# Substitutions in a minibinder against a CULT domain protein

The target was a CULT domain-containing protein from Oceanidesulfovibrio, or possibly one domain of it.

Target sequence: MTFDDQPCAHLRQLLEDADTPTAPPLDDVDYEDETETSDSGGNILRCRSCGHAITKASFRTQKGGRHCHVFCNPSGIVFEIGIFSAAPGAALTGQPSSEFTWFPEHSWRIAVCGSCLVHLGWIWSGPAGMFYGLVLNMLVEDS

Starting minibinder: MTRAERSFLEMIRILKKRNTPRSRKILKELLKLKAEYLQALNGEGDLEYIYRELRKIYKKIIQ

Folding the sequences together gives this model.
């Protein structure tokens, strides 16, 4: 059973009051272009919800010969994930679990944006080490 | 993003903006529940329990 819409409507009103036009949104985050970061390893990938720097293009890697994977979780939600060797801007929460793991011999743990806490994906840990699977439509790559 | 996760994120934003001792306590409770929600969503957890707890926290926020 899904969360009903009435609480969502009240939350939206409270949020709109809190986000009145008198408080402009944070619109400028200095990233590698401005900070003179030599050889940052490619473009920054940021949280789509809040702009927090999550990972970068140089951390893209593969699992099973592919970067991009499409999986369905036990709740019926389809995710398109990309494999990354590191995600410094993500935070881990919850407990390690092997339930319904998409990668044999790996357990998963929830990864969220380190700033706004939106779900971004998982870290998988196994005998050969660990890697992140990040939901690609939750990331925006700097151009 | 699920409807429930949107509700979590909206509640988090409201509580962070209020930034009172009471709202920070509620936020801590909400963040713990959010971790449990994501765990349950991707595993065998009880989503109905999570939704009931979320409604309780929602009531604390609107009061």
């Amino acid at each position: 059973m899904t969360f009903d819409d009435q609480p969502c409507a009240h939350l939206r009103q409270l949020l709109e009051d809190a986000d009145t036009p008198t408080a402009p949104p944070l619109d400028d985050v200095d990233y590698e272009d401005e900070t003179e970061t030599s050889d940052s390893g490619g473009n920054i990938l940021r949280c789509r919800s809040c702009g927090h720097a999550i990972t970068k293009a140089s951390f893209r890697t593969q699992k099973g010969g592919r970067h991009c994977h499409v999986f369905c979780n036990p709740s019926g939600i389809v995710f398109e994930i990309g494999i990354f060797s590191a995600a410094p801007g993500a935070a881990l929460t919850g407990q390690p679990s092997s339930e319904f793991t998409w990668f044999p011999e790996h357990s998963w743990r929830i990864a969220v944006c380190g700033s706004c806490l939106v779900h971004l994906g998982w870290i998988w840990s196994g005998p050969a080490g660990m890697f992140y699977g990040l939901v690609l439509n939750m990331l925006v790559e700097d151009s | 993003m699920t409807r429930a996760e949107r509700s979590f994120l909206e509640m988090i934003r409201i509580l962070k903006k209020r930034n009172t001792p009471r709202s920070r306590k509620i936020l801590k409770e909400l963040l713990k529940l959010k971790a449990e929600y994501l765990q349950a969503l991707n595993g065998e957890g009880d989503l109905e329990y999570i939704y009931r707890e979320l409604r309780k926290i929602y009531k604390k926020i609107i009061q």

All structures and binding effects described here were computed, and none was tested by experiment.

## Step 1: E44I

Binder loop residue Glu44 lay against the target's Phe100 and Glu99, hydrogen-bonding through its backbone to the latter despite their like charges. With E44I, predicted affinity decreased sharply. Isoleucine contacted target Glu99 and Trp108, but the backbone bond vanished, as did the one from binder Asn42 to target Asn73. These losses may have outweighed any relief of repulsion. The starting design remained the reference.

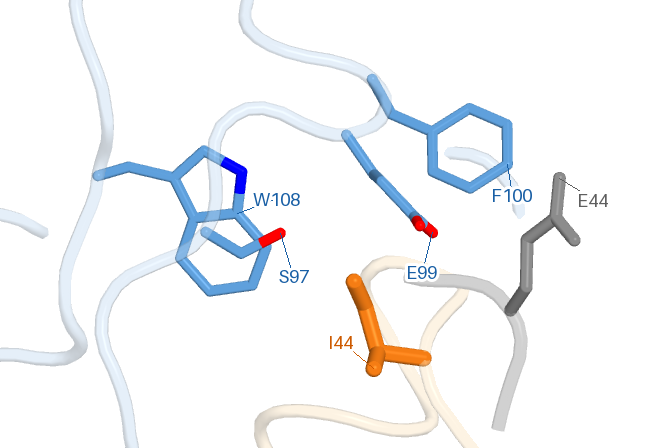
E44I near target Glu99, Phe100 and Trp108, with the old side chain gray, the new one orange and target residues blue. Each close-up shows one of several predicted models, with close polar atoms joined by dashes; the discussion ignores those that don't recur across predictions.

## Step 2: K34Y and E44I

E44I was next paired with K34Y in helix 2, where the binder's lysine hydrogen-bonded to the backbone of target Leu117. Predicted affinity increased, and this variant became the reference. Tyr34 kept that bond and added packing against Leu117, which binder Leu9 and Ile12 also reached in a shifted pose. Since E44I alone had been harmful, tyrosine probably drove the gain by completing a hydrophobic cluster.

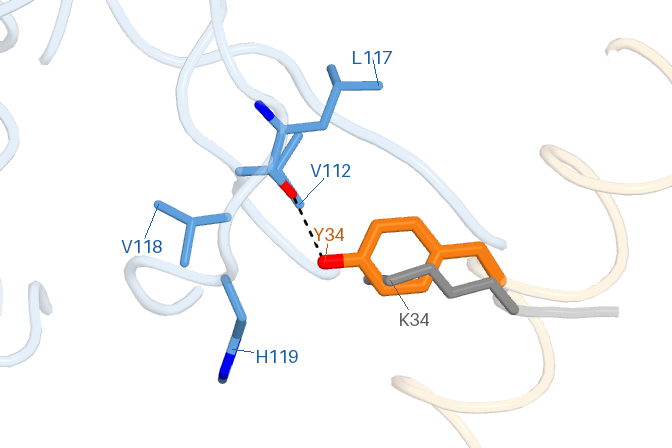
K34Y beside target Leu117, Val118 and His119.

## Step 3: L38R and L41E

In helix 2, binder Leu38 packed against target Ile110 and His119. Binder Leu41 touched target Ile77 and made backbone hydrogen bonds to Asn73 and Ser75. Together, L38R and L41E caused a large decrease in predicted affinity. No reliable binding arrangement emerged. Burying charge in place of either leucine could have been responsible.

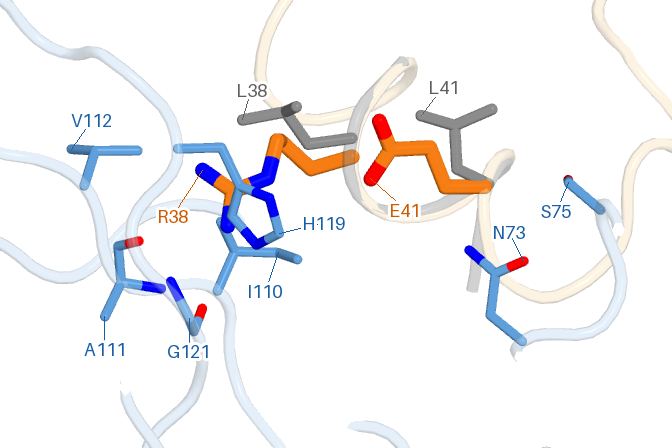
L38R and L41E overlaid on the earlier pose, near target Asn73, Ser75, Ile110 and His119.

## Step 4: L9K and L38D

L9K replaced a helix 1 leucine resting on target Leu117 and Val118, while L38D replaced the one against Ile110 and His119. Predicted affinity decreased steeply, and the binder's placement became uncertain. Both substitutions put charge into hydrophobic contacts, a likely cost, though their effects could not be separated.

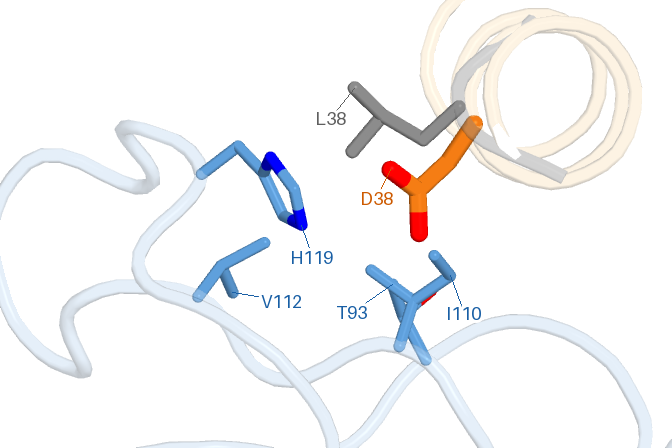
L38D overlaid on the earlier pose, near target Ile110, Val112 and His119.

## Step 5: K17V and Q39W

Binder Lys17, in helix 1, grazed target Pro21 and Thr22. Binder Gln39, in helix 2, packed on target Trp108 and hydrogen-bonded to the Gln95 backbone. K17V with Q39W decreased predicted affinity greatly. Valine made no lasting contact, while tryptophan lay against target Gly94, Gln95 and Ile110. Its new packing may not have repaid the lost hydrogen bond.

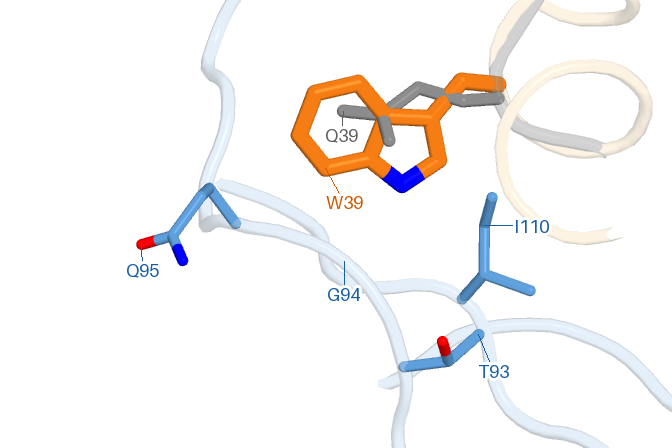
Q39W near target Gly94, Gln95 and Ile110, with the old binder overlaid on the new pose.

## Step 6: L9I

L9I changed the branching of the binder leucine on target Leu117 and Val118. Predicted affinity was essentially unchanged, and the reference kept leucine. Isoleucine reached both partners, suggesting that either hydrophobic shape suited this patch.

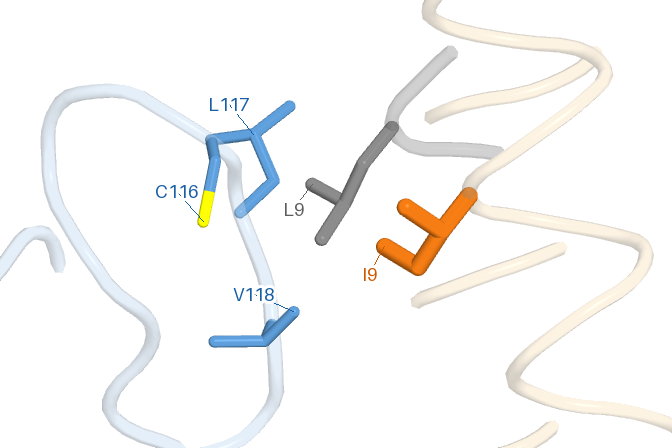
L9I beside target Leu117 and Val118.

## Step 7: A40V and R55H

A40V altered a helix 2 alanine that brushed target Ser75, and R55H a helix 3 arginine with no persistent target contact. The pair decreased predicted affinity. Valine still only brushed Ser75, and histidine skimmed target Pro7, so the contacts offered little explanation.

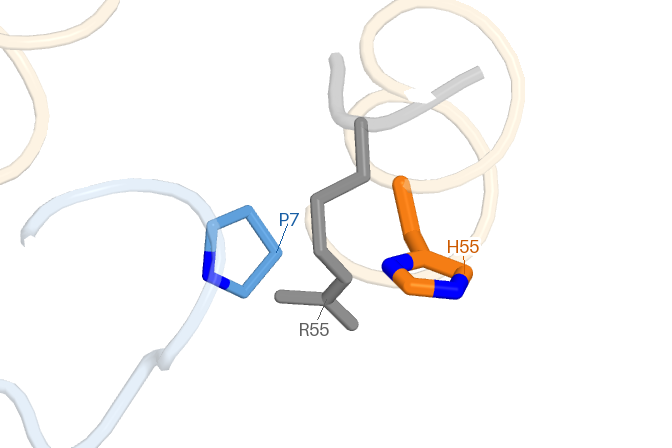
R55H near target Pro7.

## Step 8: M11E and A35E

Binder Met11, in helix 1, packed against target Leu11, and binder Ala35, in helix 2, against target Thr93. A decrease in predicted affinity followed M11E with A35E. Glu35 hydrogen-bonded to target Thr93 and the Gly94 backbone, but Glu11 had no stable partner, and binder Ile12 lost target Leu117. The lost hydrophobic packing may have outweighed the new bonds.

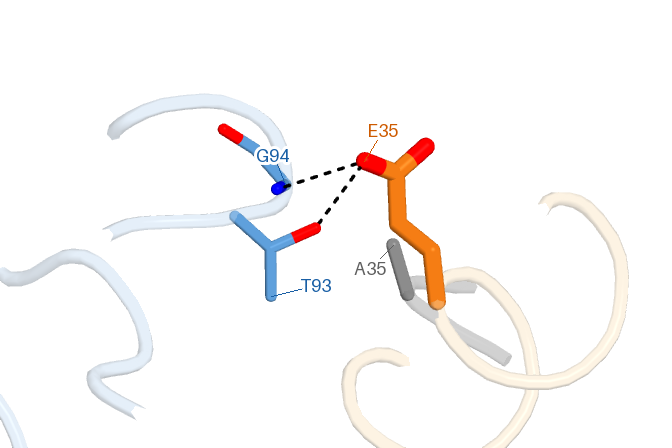
A35E beside target Thr93 and Gly94.

## Step 9: L41F

L41F enlarged the binder side chain touching target Ile77. Predicted affinity increased, making this the new reference. Phe41 preserved the backbone bonds to target Asn73 and Ser75 and packed against both Ser75 and Ile77, while binder Asn42 gained contact with target Ile110. The broad, uncharged ring probably covered this surface more fully.

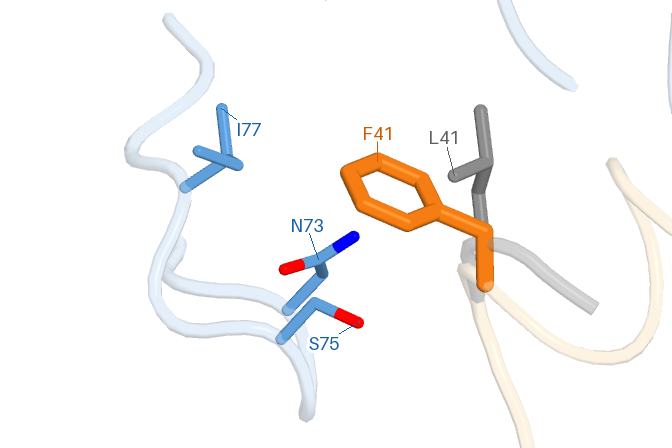
L41F beside target Asn73, Ser75 and Ile77.

## Step 10: T20Y and I61W

T20Y in a binder loop and I61W in helix 3 put aromatics at positions with no regular target contact. Predicted affinity decreased substantially. The binder adopted a different pose, with tyrosine still unengaged and tryptophan just reaching target Leu15. The added bulk may have disturbed the binder's own packing.

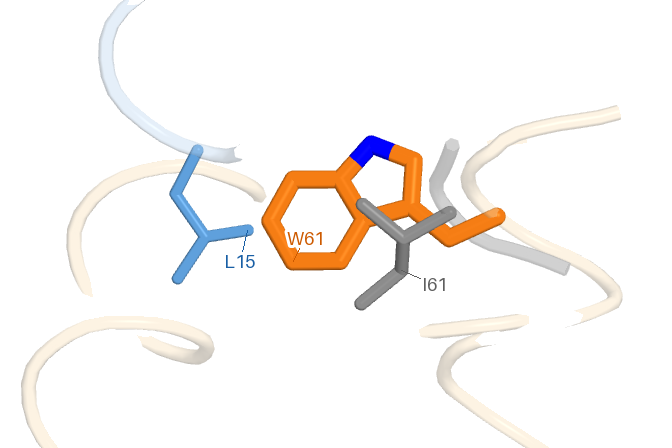
I61W near target Leu15, with the old binder overlaid on the new pose.

## Step 11: L15N

L15N replaced a leucine in the binder's helix 1 that did not consistently touch the target. The result was a large decrease in predicted affinity. Asparagine made no lasting contact either. Being polar and poorly suited to helices, it may have weakened the fold.

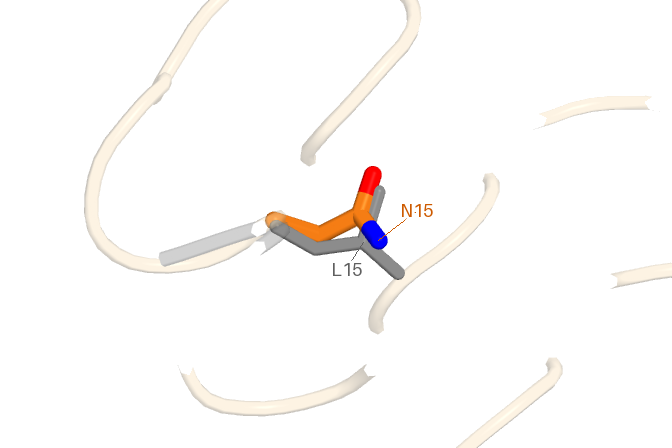
L15N, with the old binder overlaid on the new pose and no target residue close enough to draw.

## Step 12: N42W

Binder Asn42, in helix 2, hydrogen-bonded to target Asn73 and nestled against Trp108, Ile110 and Trp122. N42W sharply decreased predicted affinity. Tryptophan contacted the target's Phe100, Trp102, Trp108, Trp122 and Trp124, but the Asn73 bond disappeared, along with binder Ile44's backbone bond to target Glu99. Aromatic packing apparently could not replace these polar anchors.

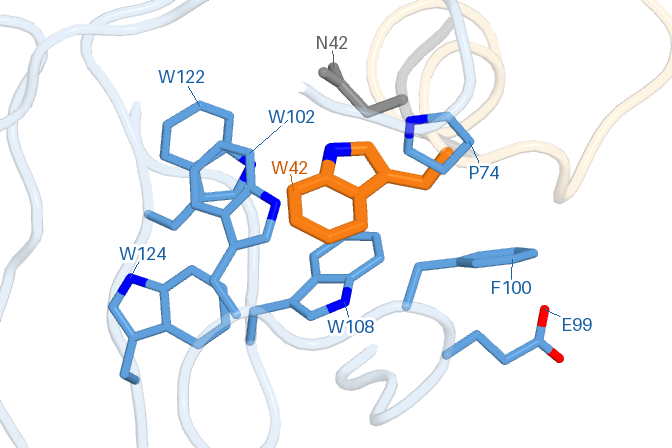
N42W among target Phe100, Trp102, Trp108, Trp122 and Trp124, with the old binder overlaid on the new pose.

## Step 13: R24I and N42H

N42H placed a smaller ring at the site facing target Asn73, and R24I changed a helix 2 arginine without a stable target partner. Predicted affinity again decreased greatly. In a different pose, Ile24 remained unengaged and His42 touched target Trp102, Trp108 and Trp122. The missing Asn73 bond was a plausible cause, although R24I may have contributed.

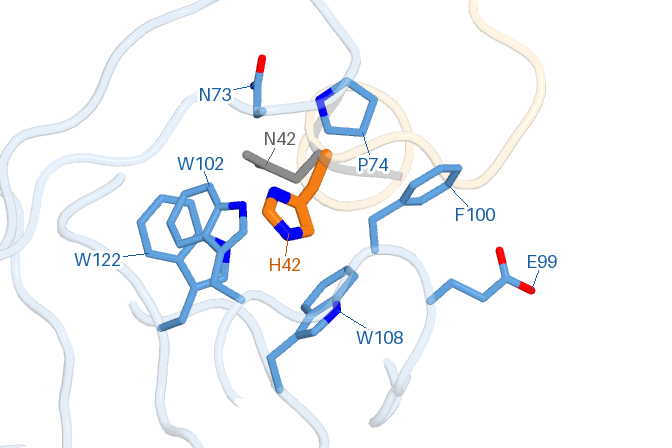
N42H near target Asn73, Trp102, Trp108 and Trp122, with the old binder overlaid on the new pose.

## Step 14: N42Q

N42Q lengthened the binder amide bonded to target Asn73 by one methylene group. Predicted affinity decreased steeply. Glutamine retained target Trp108 and Trp122 but lost Ile110 and the hydrogen bond. Every replacement here had broken that bond, suggesting that the pocket required asparagine's precise reach.

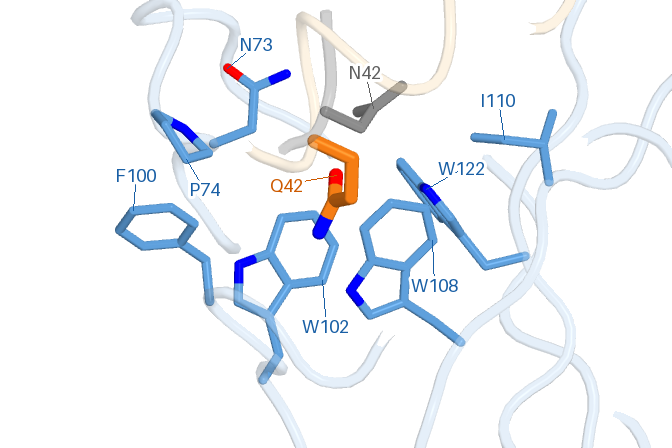
N42Q near target Asn73, Trp108, Ile110 and Trp122.

## Step 15: R13L

R13L replaced a helix 1 arginine that had no persistent target contact in the reference. Predicted affinity hardly moved, and arginine was retained. Leucine also found no partner, consistent with a position that contributed little.

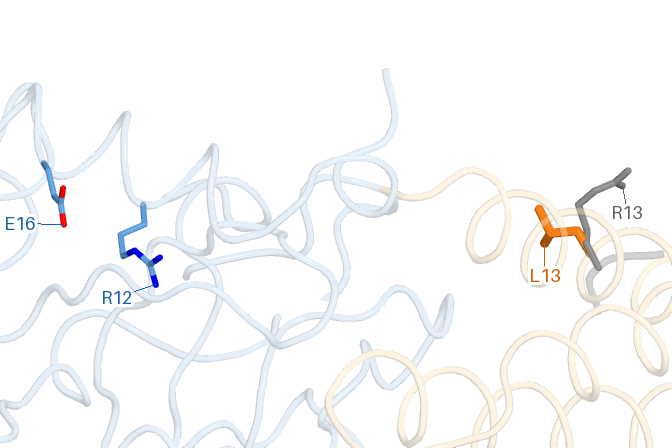
R13L near target Arg12 and Glu16.

## Step 16: I44E

I44E restored the binder's original glutamate where isoleucine packed on target Glu99 and Phe100 and made a backbone bond to Glu99. Predicted affinity held about level, so isoleucine stayed. Glutamate kept the bond and the Phe100 contact despite the nearby like charge. Side-chain identity here seemed to matter little while that bond survived.

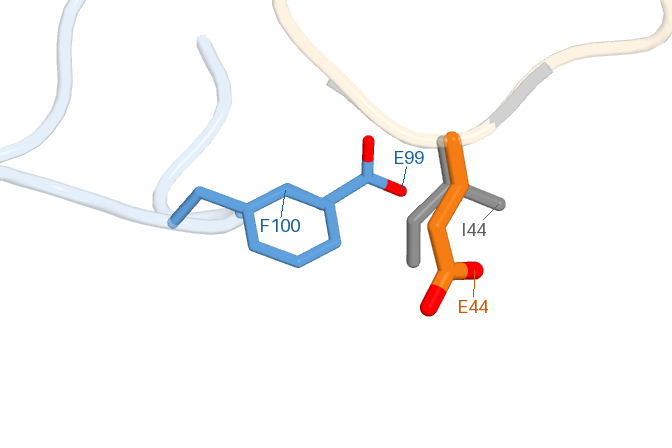
I44E beside target Glu99 and Phe100.

## Step 17: A35S

A35S added a hydroxyl to the binder alanine resting on target Thr93. An increase in predicted affinity made this variant the reference. Ser35 kept the packing, hydrogen-bonded to target Thr93 and the Gly94 backbone, and made a backbone bond to target Tyr31. These bonds probably helped. Glutamate had formed similar ones with Thr93 and Gly94, but with added charge and bulk, and alongside M11E.

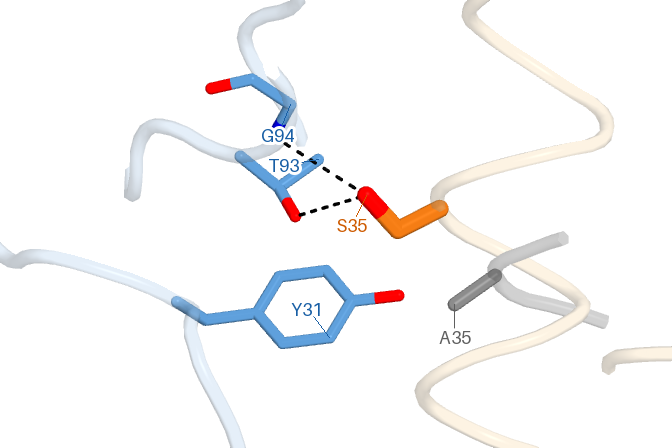
A35S beside target Tyr31, Thr93 and Gly94.

## Step 18: M1R

M1R changed the binder's N-terminal methionine, which lightly touched target Ser49 and Val118. Predicted affinity decreased sharply, and the reference stood. The variant had no dependable pose, a result that such slight contacts did not explain.

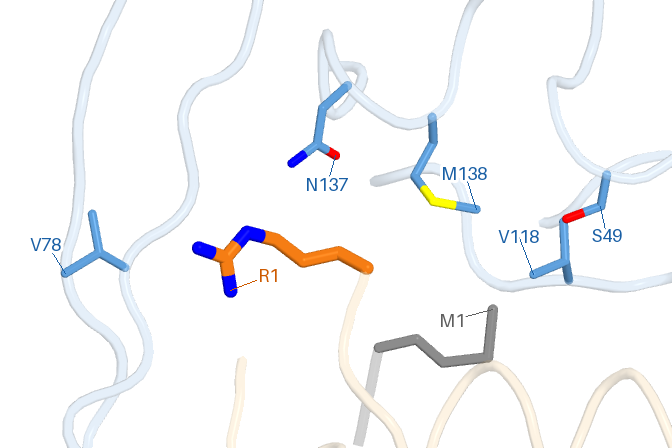
M1R near target Ser49 and Val118.

## The resulting design

The best design came from step 17 and carried K34Y, A35S, L41F and E44I. Its predicted affinity was far above that of the start, and its interface was modeled with confidence.

Final sequence: MTRAERSFLEMIRILKKRNTPRSRKILKELLKLYSEYLQAFNGIGDLEYIYRELRKIYKKIIQ

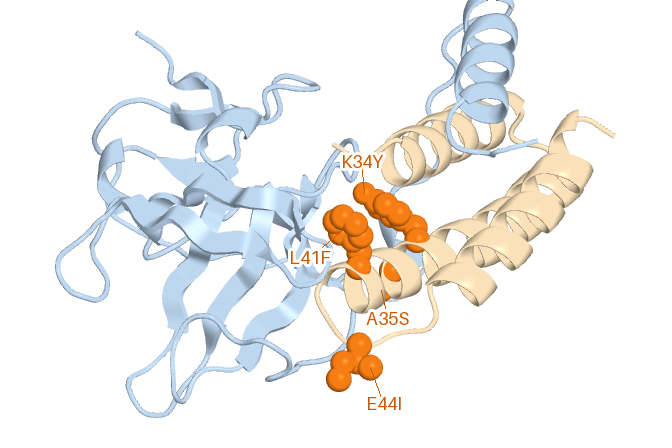
The final complex, with the target pale blue, the binder pale orange and substituted side chains as orange spheres.

## What the predictions favored

The predictions favored an interface centered on the binder's helix 2. Tyrosine at 34 covered target Leu117, supported by Ile12 and by leucine or isoleucine at 9. A small hydroxyl side chain at 35 suited target Thr93 and Gly94, phenylalanine at 41 suited Ser75 and Ile77, and asparagine at 42 bonded to Asn73 beside the tryptophan-lined pocket. Binder Leu38, Gln39 and Met11 also seemed worth keeping, although they were changed only in pairs. Positions 13 and 44 were more tolerant, provided that 44 kept its backbone bond to target Glu99.

The predictions argued against charge at hydrophobic binder positions 9, 11, 38 and 41, again on evidence from pairs, and against lengthening or enlarging Asn42. Positions with little target contact were not automatically safe, as L15N and M1R showed. Overall, the models favored added packing and hydrogen bonds that left the existing polar anchors intact.